# Designing a minibinder against endoribonuclease YbeY

This site on YbeY, an endoribonuclease from Pseudomonadota, asks a binder to cover exposed hydrophobic side chains while accommodating the charges around them. Leucines and phenylalanines lie between an arginine-bearing helix and acidic strands and loops, so burying the greasy surface risks stripping water from charged groups.

Target sequence: MEPPSRHAGTDIIIEDARWRASVPGTERAIRRALVAVARQGGPDFTQSPAPSILLATDRIVKRLNARFRDKNKPTNVLTFEPLSPMHGGDIVLGYETVRREAAAARRSLRAHLSHLVVHGALHLAGYDHHHPGEAREMEGIETRTLRSLGFGDPWRQGNWQQAGSVRI

Starting design, a 76-residue minibinder: MTEEEALKIARKLLEEEGLPYIADKYLIAPYKKKDYNIAFQLRIKLKDGNGANVWVSKKKEIDLIRKTPSVLPGIN

Predicted complex (target, then binder):
């Protein structure tokens, strides 16, 4: 019998109070999303260490993007590779862009935040959407995970596809 | 760049930020993703019990994204 996932103990750092103001129970929502995606992922995913989450601002994300990707603008999310197989990677989110995207897609900030966390976690675990078979598998896991959290199908309304919102 | 060079750069940032660190408690690895301009990533244990996540770019630019809770995995 395998032990439960350790995603519930993930480090979550909130750099802007607007995250908590806009998403009551922000840390709990993120931990639930990480636990849920671990349950829906394959065996290799459930053995991977949880990523750390930095709930930041567009200013912080823009700075990191410029320094480490040579891009001088904010994005909704940045991921950073794990240091070793014993460590999780990092997921960094920009509040203003994430809020704007959620509004444009007519979804709650909680739902959009949860989807970006799920997507980033899958990407850090090695899922790849460059090939149709892998993309279909990844989308399937995302859909099941978001449904298990009580959110709607992210692909049914087209807004998730249209937004192209997760940066990798 | 060498690991020793990257560690020196990271320590200089921690000193500039006023973050005392424990000199022999760190992890360092080359960054795997080649489309990022990162040469090394580091986790360095601080004297307050937290860790610092540090990335050092190929152009010797550096940023500190966050402090982690007390014990870093793999650092004893």
């Amino acid at each position: 019998m395998e032990p439960p996932s350790r995603h519930a103990g993930t480090d979550i750092i909130i750099e802007d109070a607007r995250w908590r103001a806009s998403v009551p129970g922000t840390e709990r929502a993120i931990r639930r999303a990480l636990v849920a995606v671990a349950r829906q992922g394959g065996p290799d995913f459930t053995q991977s260490p949880a990523p750390s989450i930095l709930l930041a601002t567009d200013r912080i994300v823009k700075r990191l993007n410029a320094r480490f990707r040579d891009k001088n603008k904010p994005t909704n999310v940045l991921t950073f590779e794990p240091l070793s197989p014993m460590h999780g990677g990092d997921i960094v989110l920009g509040y203003e862009t994430v809020r704007r995207e959620a509004a444009a897609a007519r979804r709650s900030l909680r739902a959009h935040l949860s989807h970006l966390v799920v997507h980033g976690a899958l990407h850090l675990a090695g899922y790849d959407h460059h090939h149709p078979g892998e993309a279909r598998e990844m989308e399937g896991i995302e859909t099941r995970t978001l449904r298990s959290l009580g959110f709607g199908d992210p692909w049914r309304q087209g807004n998730w596809q249209q937004a192209g919102s997760v940066r990798i | 760049m060498t690991e020793e060079e990257a560690l020196k750069i990271a320590r200089k940032l921690l000193e500039e930020e006023g973050l005392p660190y424990i000199a022999d408690k760190y992890l360092i690895a080359p960054y795997k993703k080649k489309d990022y301009n990162i040469a090394f990533q580091l986790r360095i244990k601080l004297k307050d019990g937290n860790g610092a996540n540090v990335w050092v770019s190929k152009k010797k630019e550096i940023d500190l994204i966050r402090k982690t809770p007390s014990v870093l995995p793999g650092i004893n």

All structures and binding effects described here are computed, and none has been measured.

Initially, binder Ile38, Trp55 and Ser57 gather around target Phe68, with the first two also reaching Phe80. Binder Asp63 pairs with target Arg63 and Arg67, while binder Tyr31 and Gln41 hydrogen-bond to the backbone at target Glu81. Each variant is made from, and compared with, the best design so far, called the working design.

1. With Y31W/I62W/R66K, predicted binding goes down sharply. Binder Tyr31 ordinarily lies against target Glu81, the backbone of binder Ile62 bonds to target Arg67, and binder Arg66 has no consistent partner. The variant cannot be placed reliably on the target. Two bulky tryptophans may crowd the interface, though their effects cannot be separated.

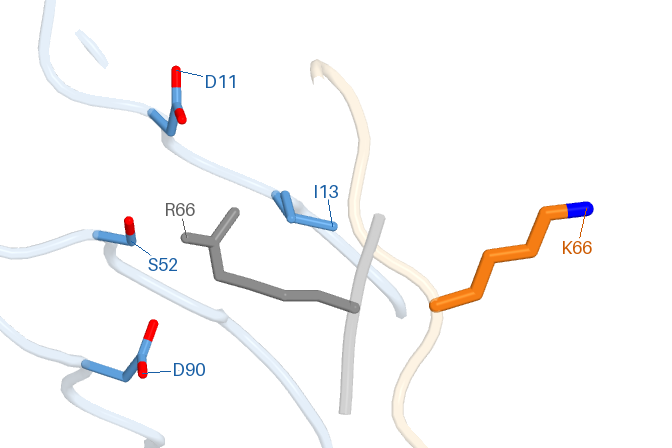
R66K with target Asp11, Ile13, Ser52 and Asp90; close-ups show the old side chain in gray, the new in orange and target residues in blue. Throughout, dashed lines are the polar contacts of just the one model drawn; the text counts only contacts that most of the models share.

2. Here Q41Y/D63P greatly lowers predicted binding, and no dependable complex emerges. The mutations remove the binder amide that bonds to the backbone of target Glu81 and Pro82, along with the carboxylate facing the target arginines. Proline lacks a backbone NH and may also distort the binder's fourth strand.

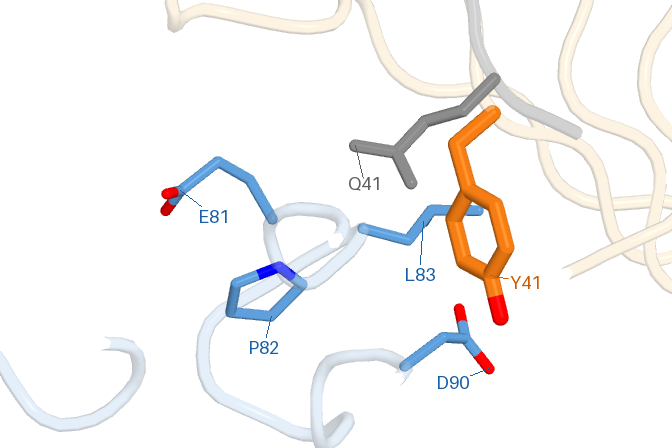
Q41Y, overlaid on the earlier design's pose, with target Glu81, Pro82, Leu83 and Asp90.

3. Introducing L27W/D63I decreases modelled affinity steeply, leaving the binding mode uncertain. Binder Leu27, in the first strand, normally rests against target Leu83, where tryptophan may be too large. Isoleucine at binder position 63 cannot replace the salt bridges to target Arg63 and Arg67.

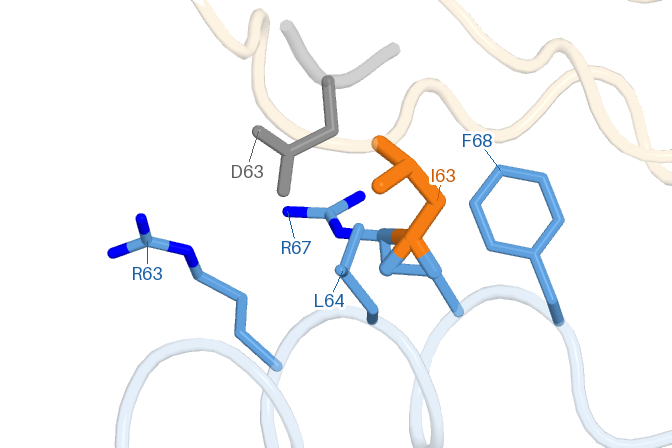
D63I with target Arg63, Leu64, Arg67 and Phe68.

4. With Y36D/N37T, computed binding falls a long way. In the working design, the binder's loop residue Tyr36 contacts target Arg69 and Phe80 and bonds to the Thr79 backbone, while binder Asn37 shares a backbone hydrogen bond with target Phe68. The variant finds no convincing placement, perhaps because the new acid or the branched threonine reshapes this loop.

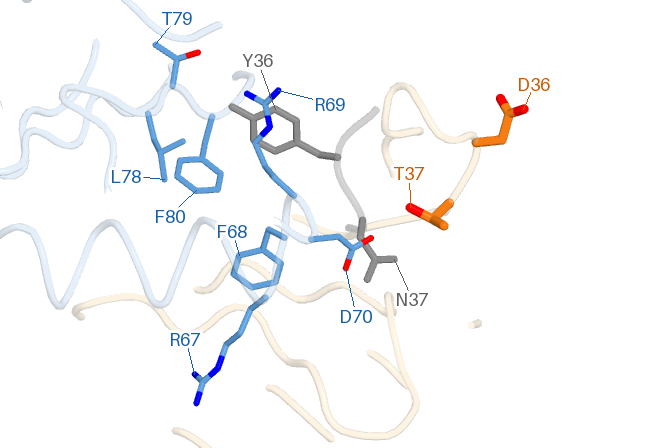
Y36D/N37T, overlaid on the earlier pose, with target Phe68, Arg69, Thr79 and Phe80.

5. Here T68S/S70K/V71S raises predicted binding greatly. None of the original binder loop residues holds a lasting contact, whereas Ser68 and Ser71 both hydrogen-bond to target Asp11, Ser68 through its backbone as well. Small hydroxyl groups suit an exposed carboxylate. These bonds plausibly outweigh placing binder Lys70 near the positive target Arg31 and losing some contacts with target Pro82, Leu83 and Asp90. All three mutations enter the working design.

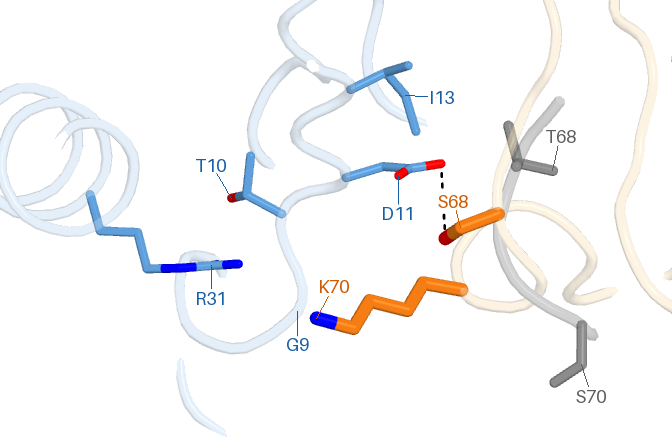
T68S/S70K with target Gly9, Thr10, Asp11, Ile13 and Arg31.

6. Introducing R66P/P73E increases expected affinity. Binder Arg66 only grazes target Ile13, but Pro66 nestles against target Ile13, Glu15 and Leu54, suggesting that a compact ring fits this surface better. Binder Glu73 retains a backbone bond to target His87 while giving up proline's packing there, and binder Lys70 and Ser71 settle against target Asp11. Both mutations are carried forward.

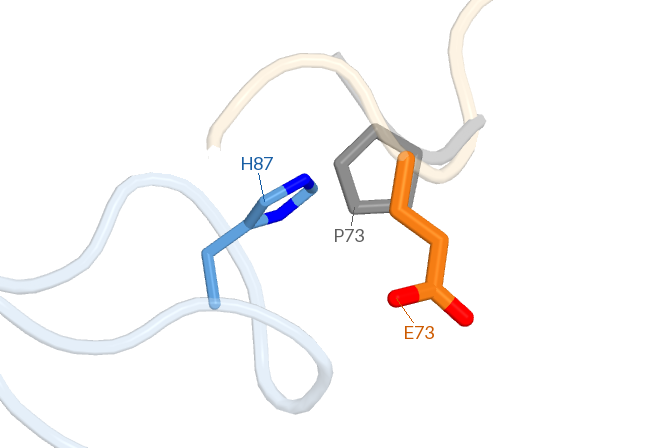
P73E with target His87.

7. With K33H/S57V/K67S, modelled binding drops heavily and no clear bound arrangement remains. The original binder Lys33 touches target Glu81, and binder Ser57 touches target Phe68. Binder Lys67 bonds to target Ser52 and forms a salt bridge with Asp90. Losing that reach and charge is a plausible cost, as is crowding by valine.

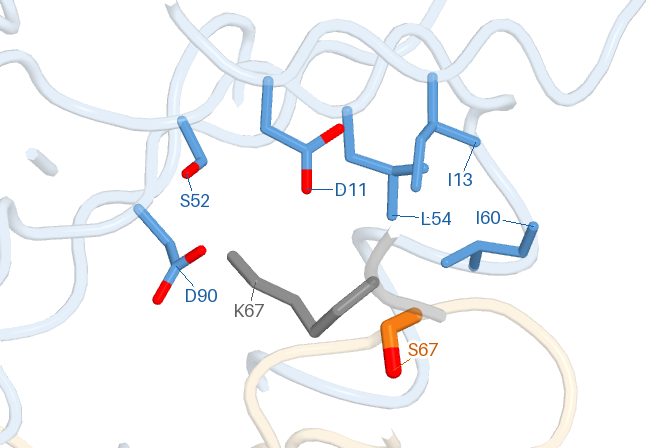
K67S, overlaid on the earlier pose, with target Asp11, Ile13, Ser52 and Asp90.

8. Here R43N/W55V lowers computed binding severely, with no trustworthy placement. Asparagine cannot reproduce the salt bridge from binder Arg43 to target Asp90. Binder Trp55, in the third strand, spans target Leu64, Phe68 and Phe80, and valine is probably too small to cover that hydrophobic patch.

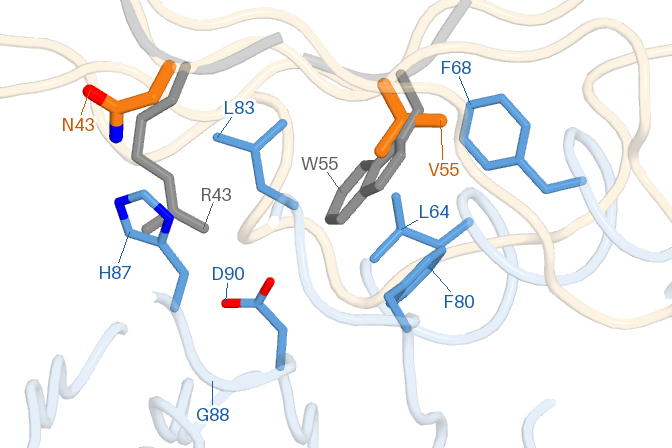
R43N/W55V, overlaid on the earlier pose, with target Leu64, Phe68, Phe80 and Asp90.

9. Introducing Y36K/L64W increases predicted affinity. Binder Lys36 gives up tyrosine's contacts with target Arg69, Thr79 and Phe80, while binder Trp64 merely brushes target Arg63 and Leu64, where the old leucine has no regular contact. Elsewhere, binder Tyr31 gains target Ile168 and binder Lys32 gains target Glu81, but the binder's Asn37 backbone bond and Arg43 salt bridge disappear. This exchange does not clearly explain the gain. Both mutations join the working design.

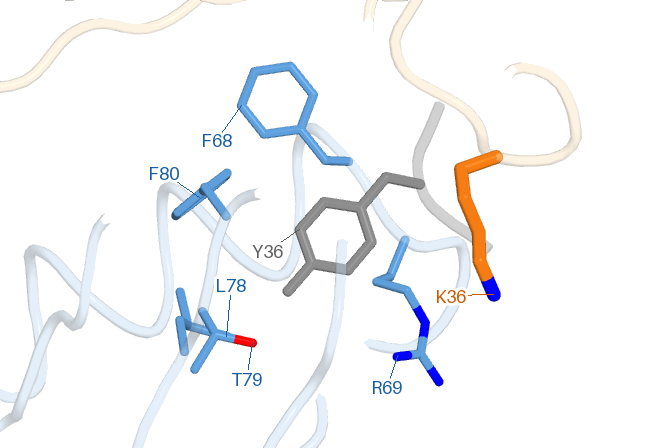
Y36K with target Phe68, Arg69, Thr79 and Phe80.

10. With D63L/S68R, expected binding goes down sharply, and the complex cannot be modelled with confidence. Leucine resembles binder Asp63 in shape but offers the target arginines no charge. Arginine removes the hydroxyl that binder Ser68 presents to target Asp11, so both ends of the fourth strand may lose polar support.

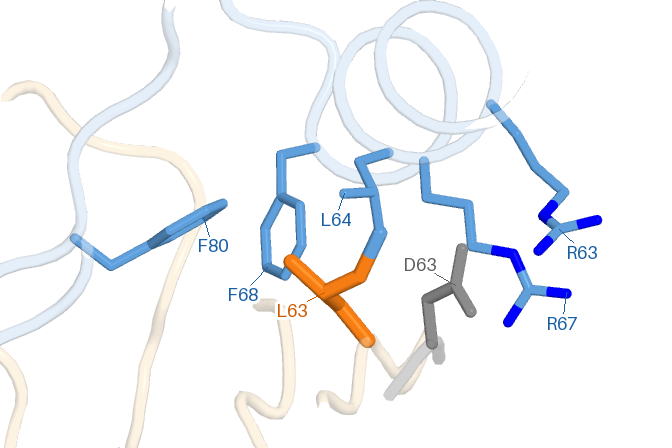
D63L with target Arg63, Leu64, Arg67 and Phe68.

11. Here Q41V/D63E greatly lowers modelled binding. Binder Val41 still meets target Leu83 but cannot make glutamine's bond to the Glu81 backbone. Binder Glu63 keeps the salt bridge to target Arg63 and loses Arg67, suggesting that length matters alongside charge. Binder Tyr31 also parts from target Ile168, and new packing elsewhere apparently fails to compensate.

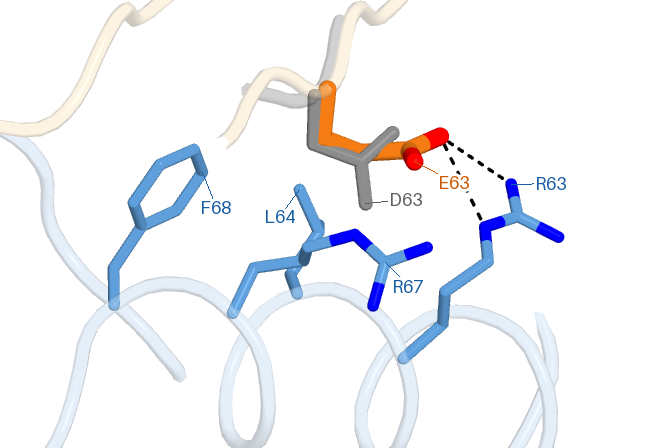
D63E with target Arg63, Leu64, Arg67 and Phe68.

12. Introducing K33R/Q41F/W64Y decreases computed affinity by a wide margin and leaves the binder's placement unresolved. Arginine preserves the charge of binder Lys33, which lies near target Glu81 and Arg167, and binder Trp64 has little contact to lose. Phenylalanine's inability to replace the hydrogen bond from binder Gln41 is a likely, though unisolated, cause.

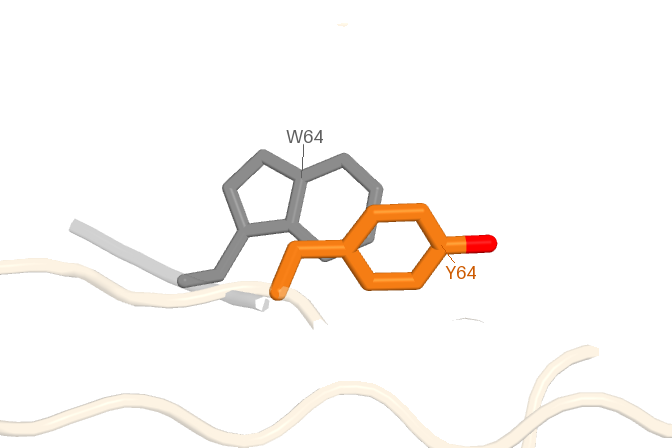
W64Y, overlaid on the earlier pose, with no target residue near enough to draw.

13. With K67A/S68R, predicted binding goes down. Binder Ala67 only skims target Ile13, forfeiting lysine's bonds to target Ser52 and Asp90. Binder Arg68 lies against target Asp11 and Ile13 without serine's hydrogen bonds, so an opposite charge seems a poor substitute for a well-placed donor. The contact between binder Tyr31 and target Ile168 is also lost.

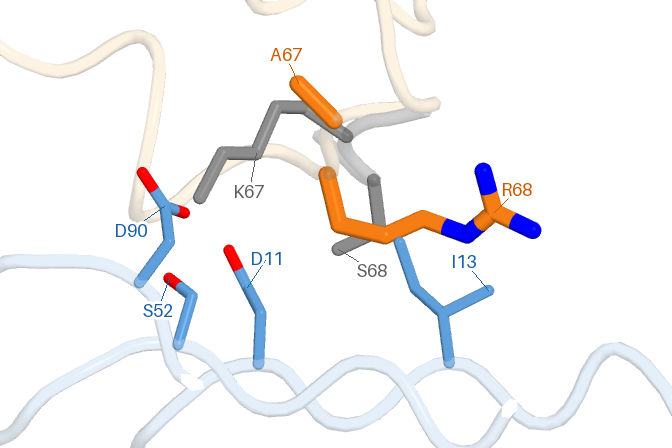
K67A/S68R with target Asp11, Ile13, Ser52 and Asp90.

14. Here E61I/D63N/K67L lowers expected binding steeply. Binder Ile61 meets target Arg67 more fully than glutamate does, but binder Asn63 trades its salt bridges for a hydrogen bond to target Arg63. Binder Leu67 loses target Ser52 and Asp90, and binder Gln41 shifts its bond from target Glu81 to Leu83. The added packing probably cannot repay the missing charge pairs.

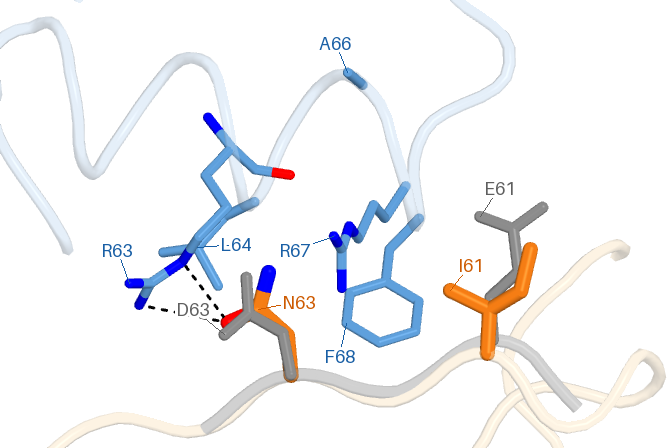
E61I/D63N with target Arg63, Leu64, Arg67 and Phe68.

15. Introducing I38Q/S71Y decreases modelled affinity greatly, yielding no reliable complex. Binder Ile38 normally sits among target Phe68, Phe80 and Ile168, an unfavorable setting for a polar amide. Binder Ser71 bonds to target Asp11 and Ser52, and tyrosine probably holds its hydroxyl too far out to do the same.

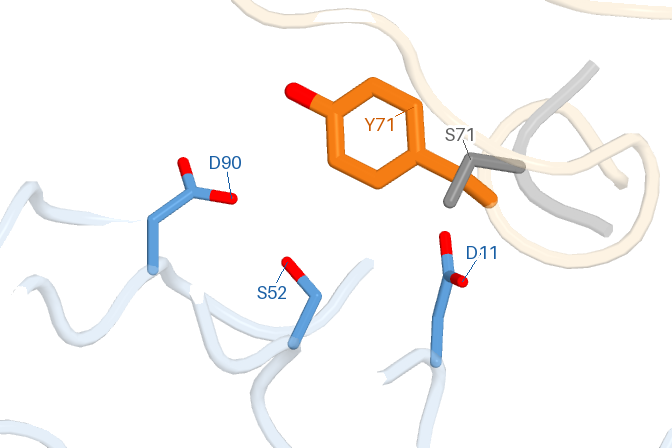
S71Y with target Asp11, Ser52 and Asp90.

16. With W55F/I62A, predicted binding stays about level. Binder Phe55 loses tryptophan's contact with target Leu64 but still covers Phe68 and Phe80, so a smaller aromatic ring appears sufficient. Binder Ala62 keeps the bond to target Arg67, which runs through the binder's backbone. Some loop contacts rearrange, and neither mutation is adopted.

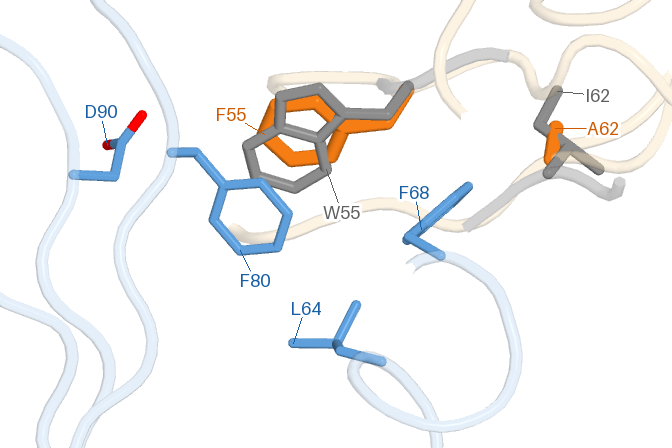
W55F/I62A with target Leu64, Phe68, Phe80 and Asp90.

The best design overall is variant 9, which carries Y36K/L64W/R66P/T68S/S70K/V71S/P73E. It has a confidently modelled interface and is predicted to bind far better than the start.

Final sequence: MTEEEALKIARKLLEEEGLPYIADKYLIAPYKKKDKNIAFQLRIKLKDGNGANVWVSKKKEIDWIPKSPKSLEGIN

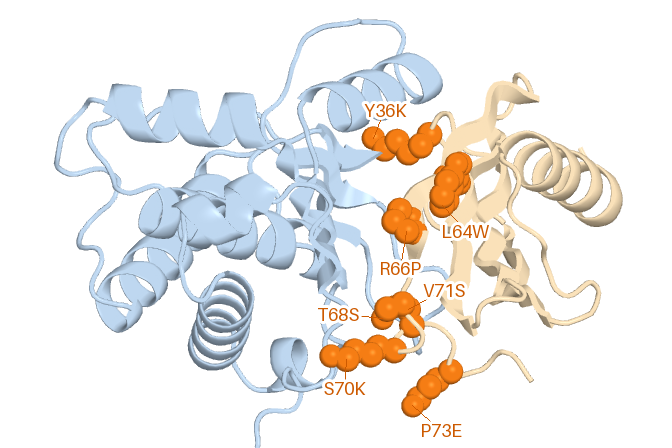
The final complex, with the target in pale blue, the binder in pale orange and side chains that differ from the start as orange spheres.

Because mutations come in groups, the preferences of individual positions are inferences. The predictions favor a hydrophobic center, with binder Ile38 and an aromatic residue at position 55 covering target Phe68 and Phe80. Beside it, binder Ile65 and a compact Pro66 cover target Leu54.

Around that center, they favor closely fitted polar groups: binder Asp63 for target Arg63 and Arg67, binder Gln41 for the target Glu81 backbone, binder Lys67 for target Ser52 and Asp90, and binder serines at 68 and 71 for target Asp11. The binder has some freedom at position 36, which accepts lysine, and at 62, which accepts alanine.

The predictions disfavor every variant that replaces binder Asp63, Gln41 or Lys67, even when Asp63 becomes glutamate or asparagine. They also argue against bulky residues at binder positions 68 and 71, a polar residue at 38 and a small aliphatic one at 55.